The surface this antibody Fv covers takes in the target's N-terminal loop, a patch of helical leucines, and a short loop leading into an arginine-bearing helix. The target is an HTH iclR-type domain-containing protein from Chloroflexota, possibly just one domain of it.

Target sequence: MAFWHSKQEERELMDQLIRQNPGIRPAELARLLGVHRATVLRRLPSMEEAGYLYSEDERGGLYPFKRIR

Starting design: VH: EVQLVQSGAEVKKPGASVKVSCKASGYDFTVNHMHWVRQAPGQGLEWIGGINPAVNEKKYRQKFQGRVTMTADTSTSTVYMELSSLRSEDTAVYYCARDVPTENEDSDVLKFDVWGQGTLVTVSS VL: DVQVTQSPSSLSASVGDRVTITCRSSQSLLDDEGDNWLSWYLHKPGKAPQLLIYEASTRESGVPDRFSGSGSGTDFTLTISSLQPEDFATYYCMQLLYGPLTFGQGTKVEIK

Co-folded model of the target and the binder:
């Protein structure tokens, strides 16, 4: 999403959306961001590397777990 | 079928404002971003700005900052562009266009796949 | 702002001719993943612009295979292998990587 967001802005927006919508699934997160579900799935590992941690339920719903800096 | 249908032609005096609508159908309006592009007589295409209806995020080209306002009404699947303090240079055909991810799921690239039919705005004294 | 410059500004051609239009960007349009954020559009007076090519080289669904795109980074080419009567129009490249989004100035393809 280079025009809409820098990499860091994208991470911050994803974190905000997950915290505001506990249990959000990657498909709905992708819809709010205007990207493919696959893009969200590719970004989640890089968010963990940047210290954003999420737990996942059986249906793939995302929950804030703990942020490590 | 995905369609973007725009409001009709407008004739305005310098100093007035114009509000052009773009109604979406055939897809979930909140899924994609919407952009406005204009073409003045004898000129090329010029991007004005864009809006993400899902999170109400807006970006405007600097030269329009302060004169343009983009809004979305999710209940009617309609985006609006209002341009104020009109000048004769604002005479143009105004298009809305949606951006979508490409079919390449391994890329982040966006494309403008569907455009509205255009709205002629004429600014004359 | 990223400048996108097309060449030529206009050309005259006959049906069946091979037509080549170039687009040069002042900055690379490759993202960190190696994808080019450049698209090509066809525009006829009184009609909406029509997407032809995205990601520099990929044809949009329904676009005839006589249209092809090539290039990467800063230099891009649209080729029409055998010009048809419906191809007389103005062509634009557009970059979508950096704000503000910018178009080339257009290339008008006219019947000889």
């Amino acid at each position: 999403m280079a025009f809409w967001h820098s990499k860091q802005e994208e991470r911050e927006l994803m974190d905000q959306l997950i915290r505001q919508n506990p249990g959000i699934r990657p498909a709905e997160l992708a819809r709010l961001l205007g990207v493919h579900r696959a893009t969200v799935l590719r970004r989640l590992p890089s968010m963990e590397e940047a210290g954003y941690l999420y737990s996942e339920d059986e249906r793939g719903g995302l929950y804030p777990f703990k942020r490590i800096r | 079928e995905v369609q973007l249908v725009q409001s009709g032609a407008e004739v305005k005096k310098p100093g007035a404002s114009v509000k052009v609508s773009c109604k979406a159908s055939g897809y979930d309006f909140t899924v994609n971003h919407m952009h406005w592009v204009r073409q003045a007589p004898g000129q090329g295409l010029e991007w004005i700005g864009g809006i993400n209806p899902a999170v109400n995020e807006k970006k405007y080209r600097q030269k329009f900052q302060g004169r343009v306002t983009m809004t979305a009404d999710t209940s009617t699947s309609t985006v609006y562009m209002e341009l104020s303090s009109l000048r004769s240079e604002d005479t143009a055909v105004y298009y809305c266009a949606r951006d979508v991810p490409t079919e390449n799921e391994d890329s982040d690239v966006l494309k403008f796949d569907v455009w509205g039919q255009g709205t002629l705005v004429t600014v004359s004294s | 702002d990223v400048q996108v410059t097309q060449s030529p500004s206009s050309l005259s051609a006959s049906v069946g001719d091979r037509v080549t239009i170039t687009c040069r960007s002042s900055q690379s349009l490759l993202d960190d993943e190696g994808d080019n954020w450049l698209s090509w559009y066809l525009h006829k007076p009184g009609k909406a612009p029509q997407l032809l090519i995205y990601e520099a080289s990929t044809r949009e669904s329904g676009v005839p295979d006589r249209f092809s795109g090539s290039g990467s980074g800063t230099d891009f080419t649209l080729t029409i292998s055998s010009l048809q009567p419906e191809d007389f129009a103005t062509y634009y490249c557009m970059q979508l990587l950096y704000g503000p989004l910018t178009f080339g100035q257009g290339t008008k393809v006219e019947i000889k």

All structures and binding outcomes here are computed predictions, not measurements. Binder residues carry VH or VL and are numbered sequentially along each chain; residues without a chain name are the target's. Each candidate is built on and compared with the incumbent, the best design so far.

What comes of changing VH threonine 30 to glutamate, where CDR-H1 hydrogen-bonds to the target's Arg31? The candidate is about level with the incumbent by the score, so the change is not kept. Glutamate forms a salt bridge with Arg31, apparently trading one polar contact for another of similar worth.

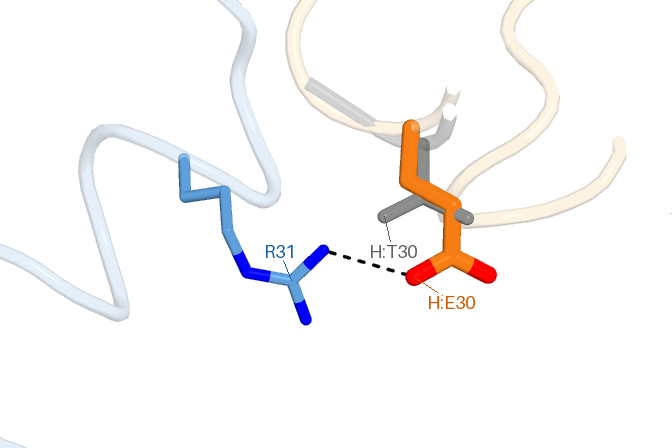
VH threonine 30 to glutamate beside Arg31, with the old side chain gray, the new one orange and the target blue. Dashes in these pictures mark polar contacts in a single prediction; the description keeps to bonds found in a majority of the models.

How does a candidate fare with VH valine 31 to serine, VH threonine 102 to serine and VH glutamate 105 to proline? The valine rests against Arg31. In CDR-H3, the threonine's backbone bonds to His36, while the glutamate lies against His36 and bonds through its backbone to Arg42.

The score hardly moves, and the incumbent stays. Both backbone hydrogen bonds survive, which may explain the tolerance. Packing on Arg31 and His36 diminishes, VH Glu57 comes off Trp4, and VL Glu33 loses its salt bridge to Arg42.

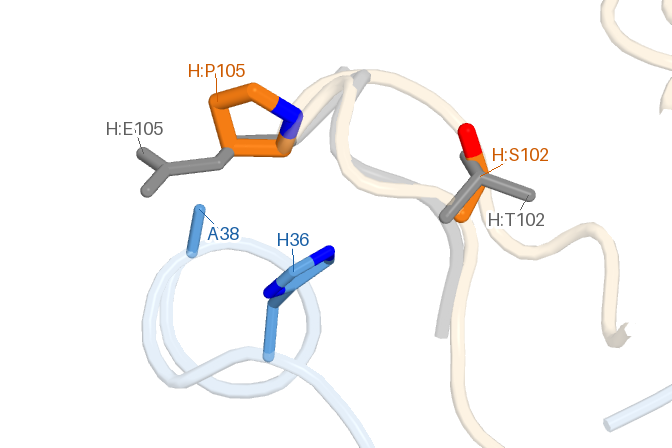
VH glutamate 105 to proline and VH threonine 102 to serine, with His36 and Ala38.

CDR-H3 also lays a proline against Val35 and His36, so what follows from VH proline 101 to serine? This candidate is inferior by the score and is dropped. It yields no reliable model of the complex, but proline's rigid ring plausibly shapes the loop and supplies a nonpolar face that serine lacks.

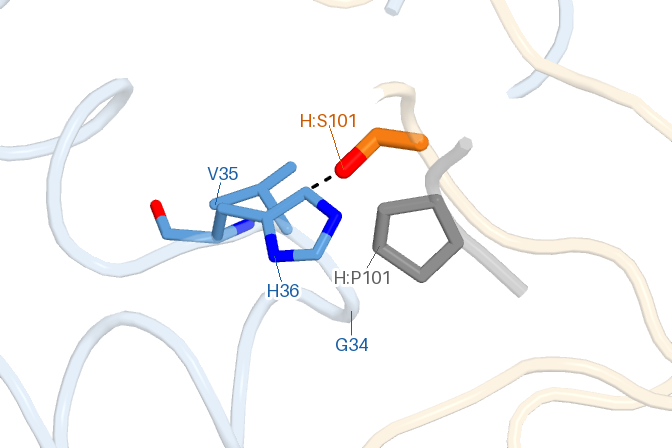
VH proline 101 to serine, with Gly34, Val35 and His36.

What about combining VH glutamate 57 to tyrosine, VH threonine 102 to lysine and VL leucine 101 to isoleucine? The glutamate, in CDR-H2, lies against Trp4 and His5 and hydrogen-bonds to the latter. The threonine's backbone bonds to His36, and the leucine, in CDR-L3, meets Phe3.

By the score the combination is far inferior, and it is discarded. The binder cannot be placed with confidence, so contacts offer no explanation, and no single change can be blamed.

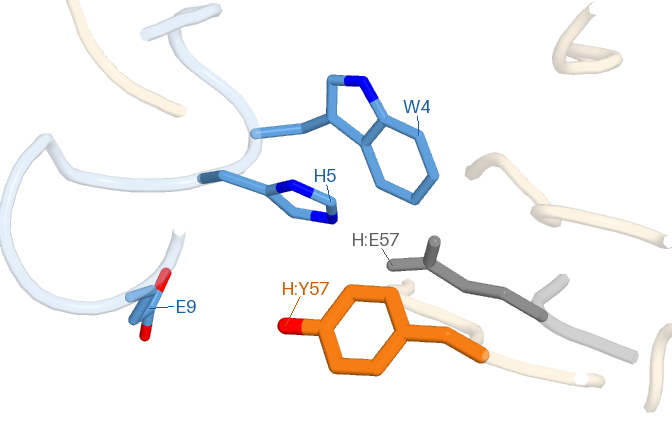
VH glutamate 57 to tyrosine, with Trp4, His5 and Glu9.

Where does VH leucine 110 to histidine rank, given that this CDR-H3 leucine only grazes Trp4 and Gly34? It is far superior by the score and becomes the incumbent. Histidine just brushes Met1, Gly34 and Val35. VH Glu57 gains a hydrogen bond to Trp4 as VH Asp99 loses one, while VH His33 comes off Gly34 and VH Lys59 off Phe3. A polar ring may suit the nearby loop backbone, but these contacts do not explain so large a gain.

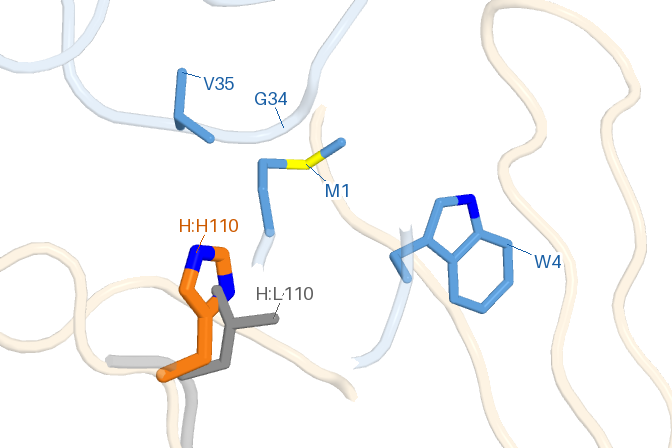
VH leucine 110 to histidine, with Met1, Trp4, Gly34 and Val35.

In CDR-H2, a valine sits at the edge of contact with Leu17 and Leu32. What does VH valine 55 to leucine do? The result is superior by the score, and the change is carried forward. Leucine settles against Leu32, probably because its greater length reaches the hydrophobic patch. Elsewhere, VH His33 gains a hydrogen bond to Trp4 and VL Glu33 a salt bridge to Arg42, while Trp4 loses its packing with VH His35 and its bond to VH Glu57.

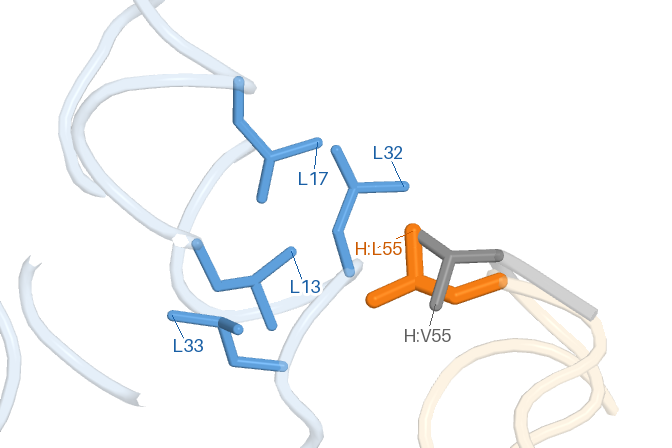
VH valine 55 to leucine, with Leu13, Leu17, Leu32 and Leu33.

Does VL leucine 97 to lysine matter, where the CDR-L3 backbone hydrogen-bonds to that of Phe3? The two designs score about alike, and leucine stays. VH Trp47 loses contact with Phe3, but the backbone bond persists, presumably because it asks little of the side chain.

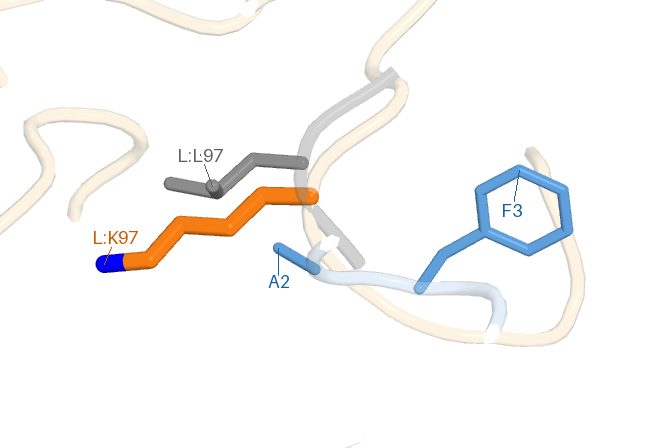
VL leucine 97 to lysine, with Ala2 and Phe3.

What happens with VH glutamate 57 to isoleucine, replacing a residue that touches Trp4 and hydrogen-bonds to His5? It is roughly a tie, and the incumbent holds. Isoleucine packs against Trp4 and Leu13, VH Leu55 reaches Leu17, VH Lys59 pairs with Glu9, and VH Asp108 rests on Thr39. These gains may be offset by lost hydrogen bonds to His5 and to the backbones of Trp4 and Phe3.

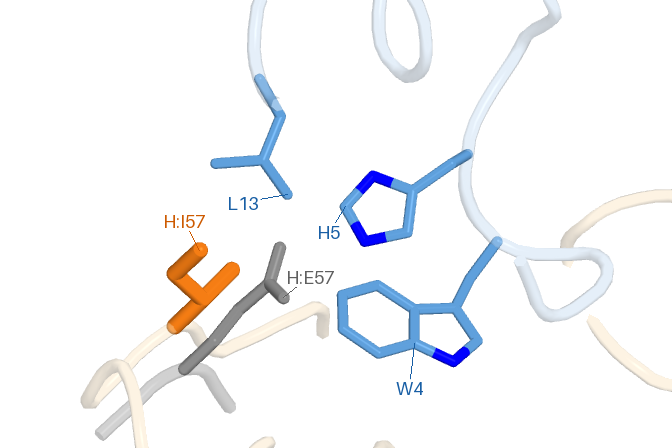
VH glutamate 57 to isoleucine, with Trp4, His5 and Leu13.

A serine in CDR-H3 skims His36, Thr39 and Arg42. How does VH serine 107 to tyrosine compare? It proves far inferior by the score and is set aside. Tyrosine makes only glancing contact with Thr39 and Arg42, and VL Glu33 loses its salt bridge to Arg42, although VH His35 and VH Asp99 gain contacts with Trp4. The bulky ring may disturb the arrangement around Arg42, but the size of the drop is not evident from the contacts.

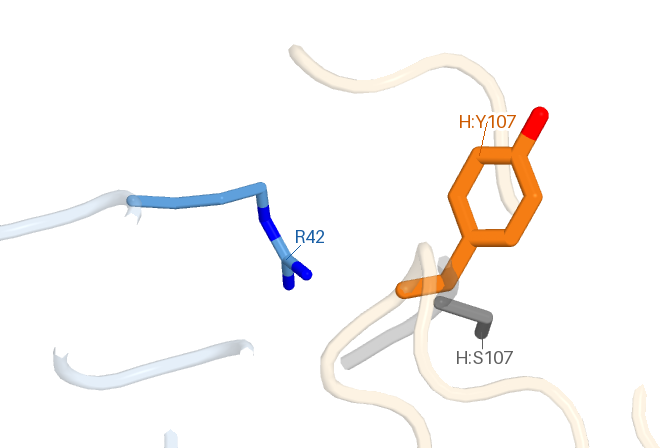
VH serine 107 to tyrosine, with Arg42.

What is the joint effect of VH leucine 55 to isoleucine, VH lysine 59 to valine and VH histidine 110 to lysine? The leucine contacts Leu32, the CDR-H2 lysine lies along Trp4 and bonds to its backbone, and the histidine lightly touches Met1, Gly34 and Val35.

The score marks this candidate as far inferior, and none of it is kept. No dependable pose emerges. Losing the lysine's reach or the histidine's ring could matter, as could the altered branching at VH 55, but the effects cannot be separated.

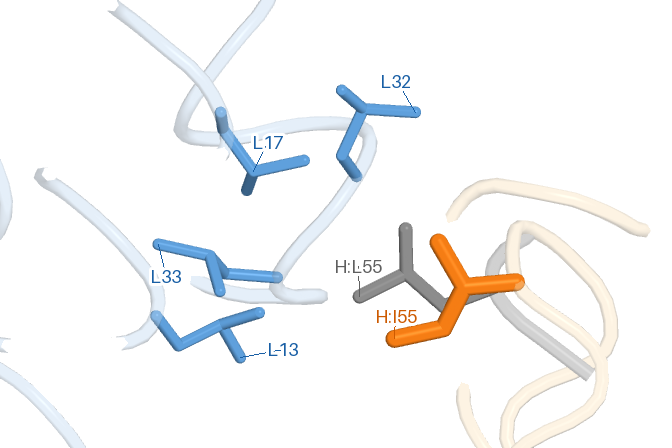
VH leucine 55 to isoleucine, laid onto the incumbent's pose, with Leu13, Leu17, Leu32 and Leu33.

And VL leucine 101 to methionine, at a position that rests against Phe3? The score is essentially unchanged, so leucine remains. Methionine keeps that contact, and VH His33 picks up Gly34. A flexible nonpolar chain seems to serve the phenyl ring equally well.

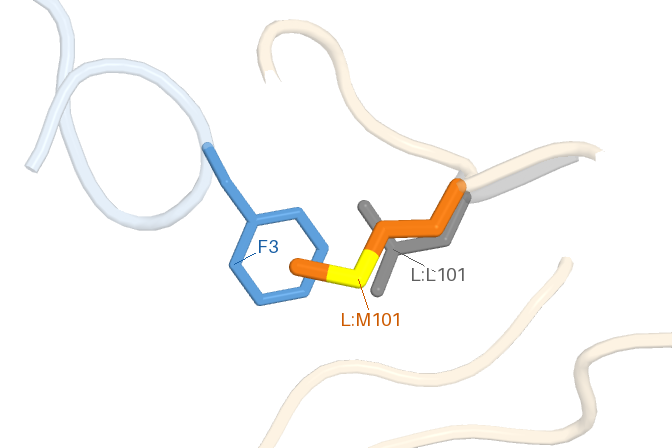
VL leucine 101 to methionine, with Phe3.

How does the design respond to VH isoleucine 51 to leucine, at a CDR-H2 site that scarcely reaches Trp4? Neither version is clearly superior, and the incumbent stands. Leucine is just as peripheral, which probably explains the result, though VH His33 now meets Gly34 and VH Asn52 meets Trp4.

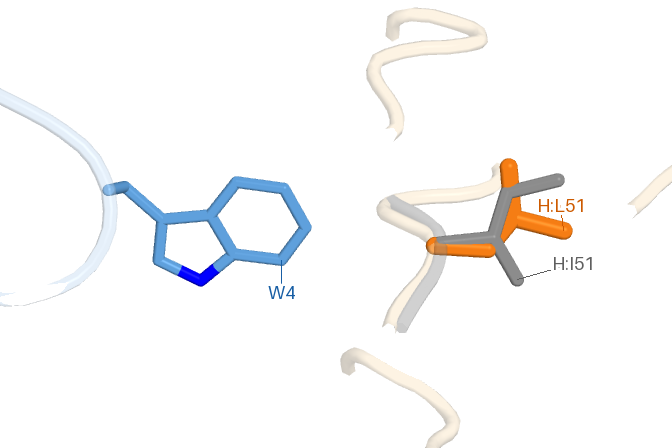
VH isoleucine 51 to leucine, with Trp4.

An aspartate in CDR-H3 hydrogen-bonds to Thr39 and forms salt bridges with Arg42 and Arg43. What results from VH aspartate 108 to serine? The candidate scores on a par with the incumbent and is not adopted. Serine hydrogen-bonds to both arginines, suggesting that a neutral polar partner can stand in for the charge.

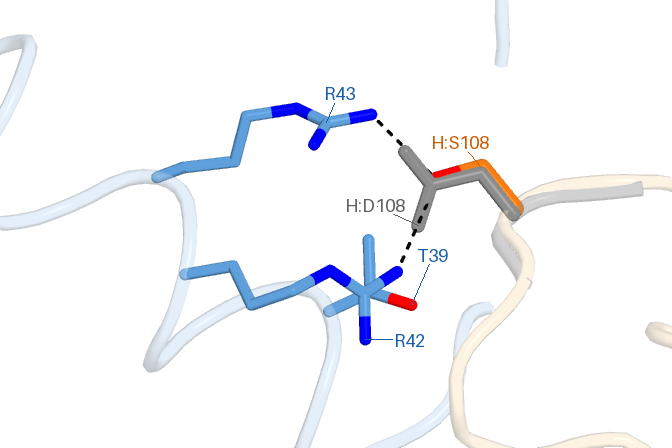
VH aspartate 108 to serine, with Thr39, Arg42 and Arg43.

What of VL tryptophan 37 to tyrosine, where CDR-L1 leans on Ala2 in the incumbent? By the score there is little between them, and tryptophan is retained. Tyrosine finds no lasting target contact, VH Trp47 leaves Phe3, and VL Glu33 loses its bridge to Arg42. Those contacts may therefore contribute little.

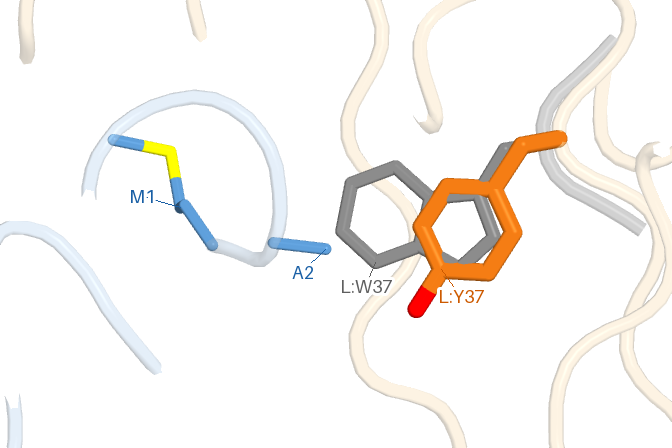
VL tryptophan 37 to tyrosine, with Met1 and Ala2.

How do VH aspartate 99 to leucine, VH glutamate 105 to histidine and VL glutamate 33 to methionine fare together? The CDR-H3 aspartate hardly reaches Trp4. VH Glu105 touches His36 and bonds through its backbone to Arg42, and VL Glu33, in CDR-L1, forms salt bridges with Arg42 and Arg43.

This candidate is superior by the score and takes over as incumbent. VH Leu99 packs against Met1 and Phe3, VH His105 preserves its predecessor's contacts, and VL Met33 lies along Arg42. VH His35 and VH Glu57 gain contacts with Trp4, and VH Leu55 reaches Leu13. Meanwhile VH His33 loses hydrogen bonds to Trp4 and the Leu33 backbone, and VH Trp47 leaves Phe3. Replacing a charge beside nonpolar target residues with leucine is a plausible benefit, but no change is tested alone.

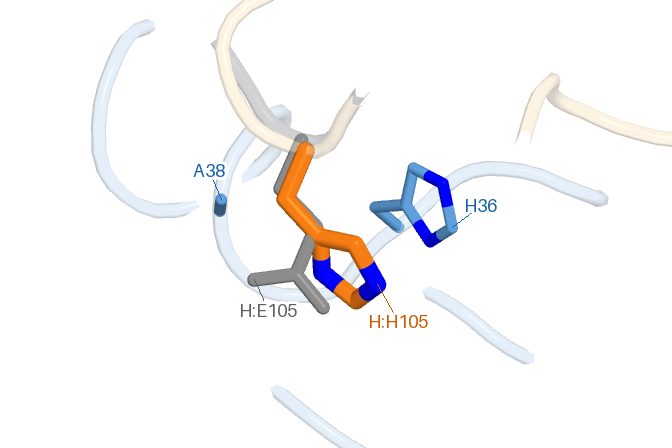
VH glutamate 105 to histidine, with His36 and Ala38.

That candidate is the best overall, far superior to the start by the score and with a confidently predicted interface. It carries VH Leu55, VH Leu99, VH His105, VH His110 and VL Met33.

Final design: VH: EVQLVQSGAEVKKPGASVKVSCKASGYDFTVNHMHWVRQAPGQGLEWIGGINPALNEKKYRQKFQGRVTMTADTSTSTVYMELSSLRSEDTAVYYCARLVPTENHDSDVHKFDVWGQGTLVTVSS VL: DVQVTQSPSSLSASVGDRVTITCRSSQSLLDDMGDNWLSWYLHKPGKAPQLLIYEASTRESGVPDRFSGSGSGTDFTLTISSLQPEDFATYYCMQLLYGPLTFGQGTKVEIK

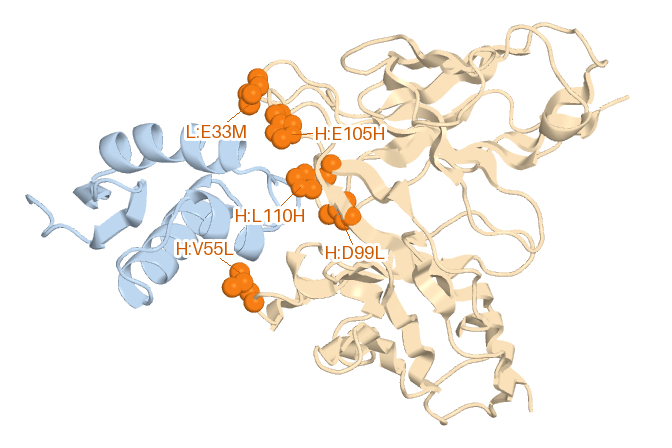
The whole final complex, with the target pale blue, the binder pale orange and side chains that differ from the start as orange spheres.

The predictions favor a binder that surrounds the target's Met1, Phe3 and Trp4 with rings and nonpolar chains, here VH His33, VH His35, VH Leu99 and VL Leu101, while VH Lys59 and VL Leu97 hydrogen-bond to that segment's backbone. The best-supported individual choices are histidine at VH 110, which in the final model touches Met1 and bonds to the Gly34 backbone, and leucine at VH 55, facing Leu13 and Leu32. VH Leu99, VH His105 and VL Met33 are supported only as a set.

Along His36, the predictions favor proline at VH 101, with neighboring CDR-H3 backbone supplying hydrogen bonds. The target's arginines do not appear to demand acidic partners, since threonine serves at VH 30 and serine at VH 108. The changes to avoid are serine at VH 101, a bulky tyrosine in place of the small VH Ser107, and two combinations whose members remain untested singly: VH Tyr57 with VH Lys102 and VL Ile101, and VH Ile55 with VH Val59 and VH Lys110.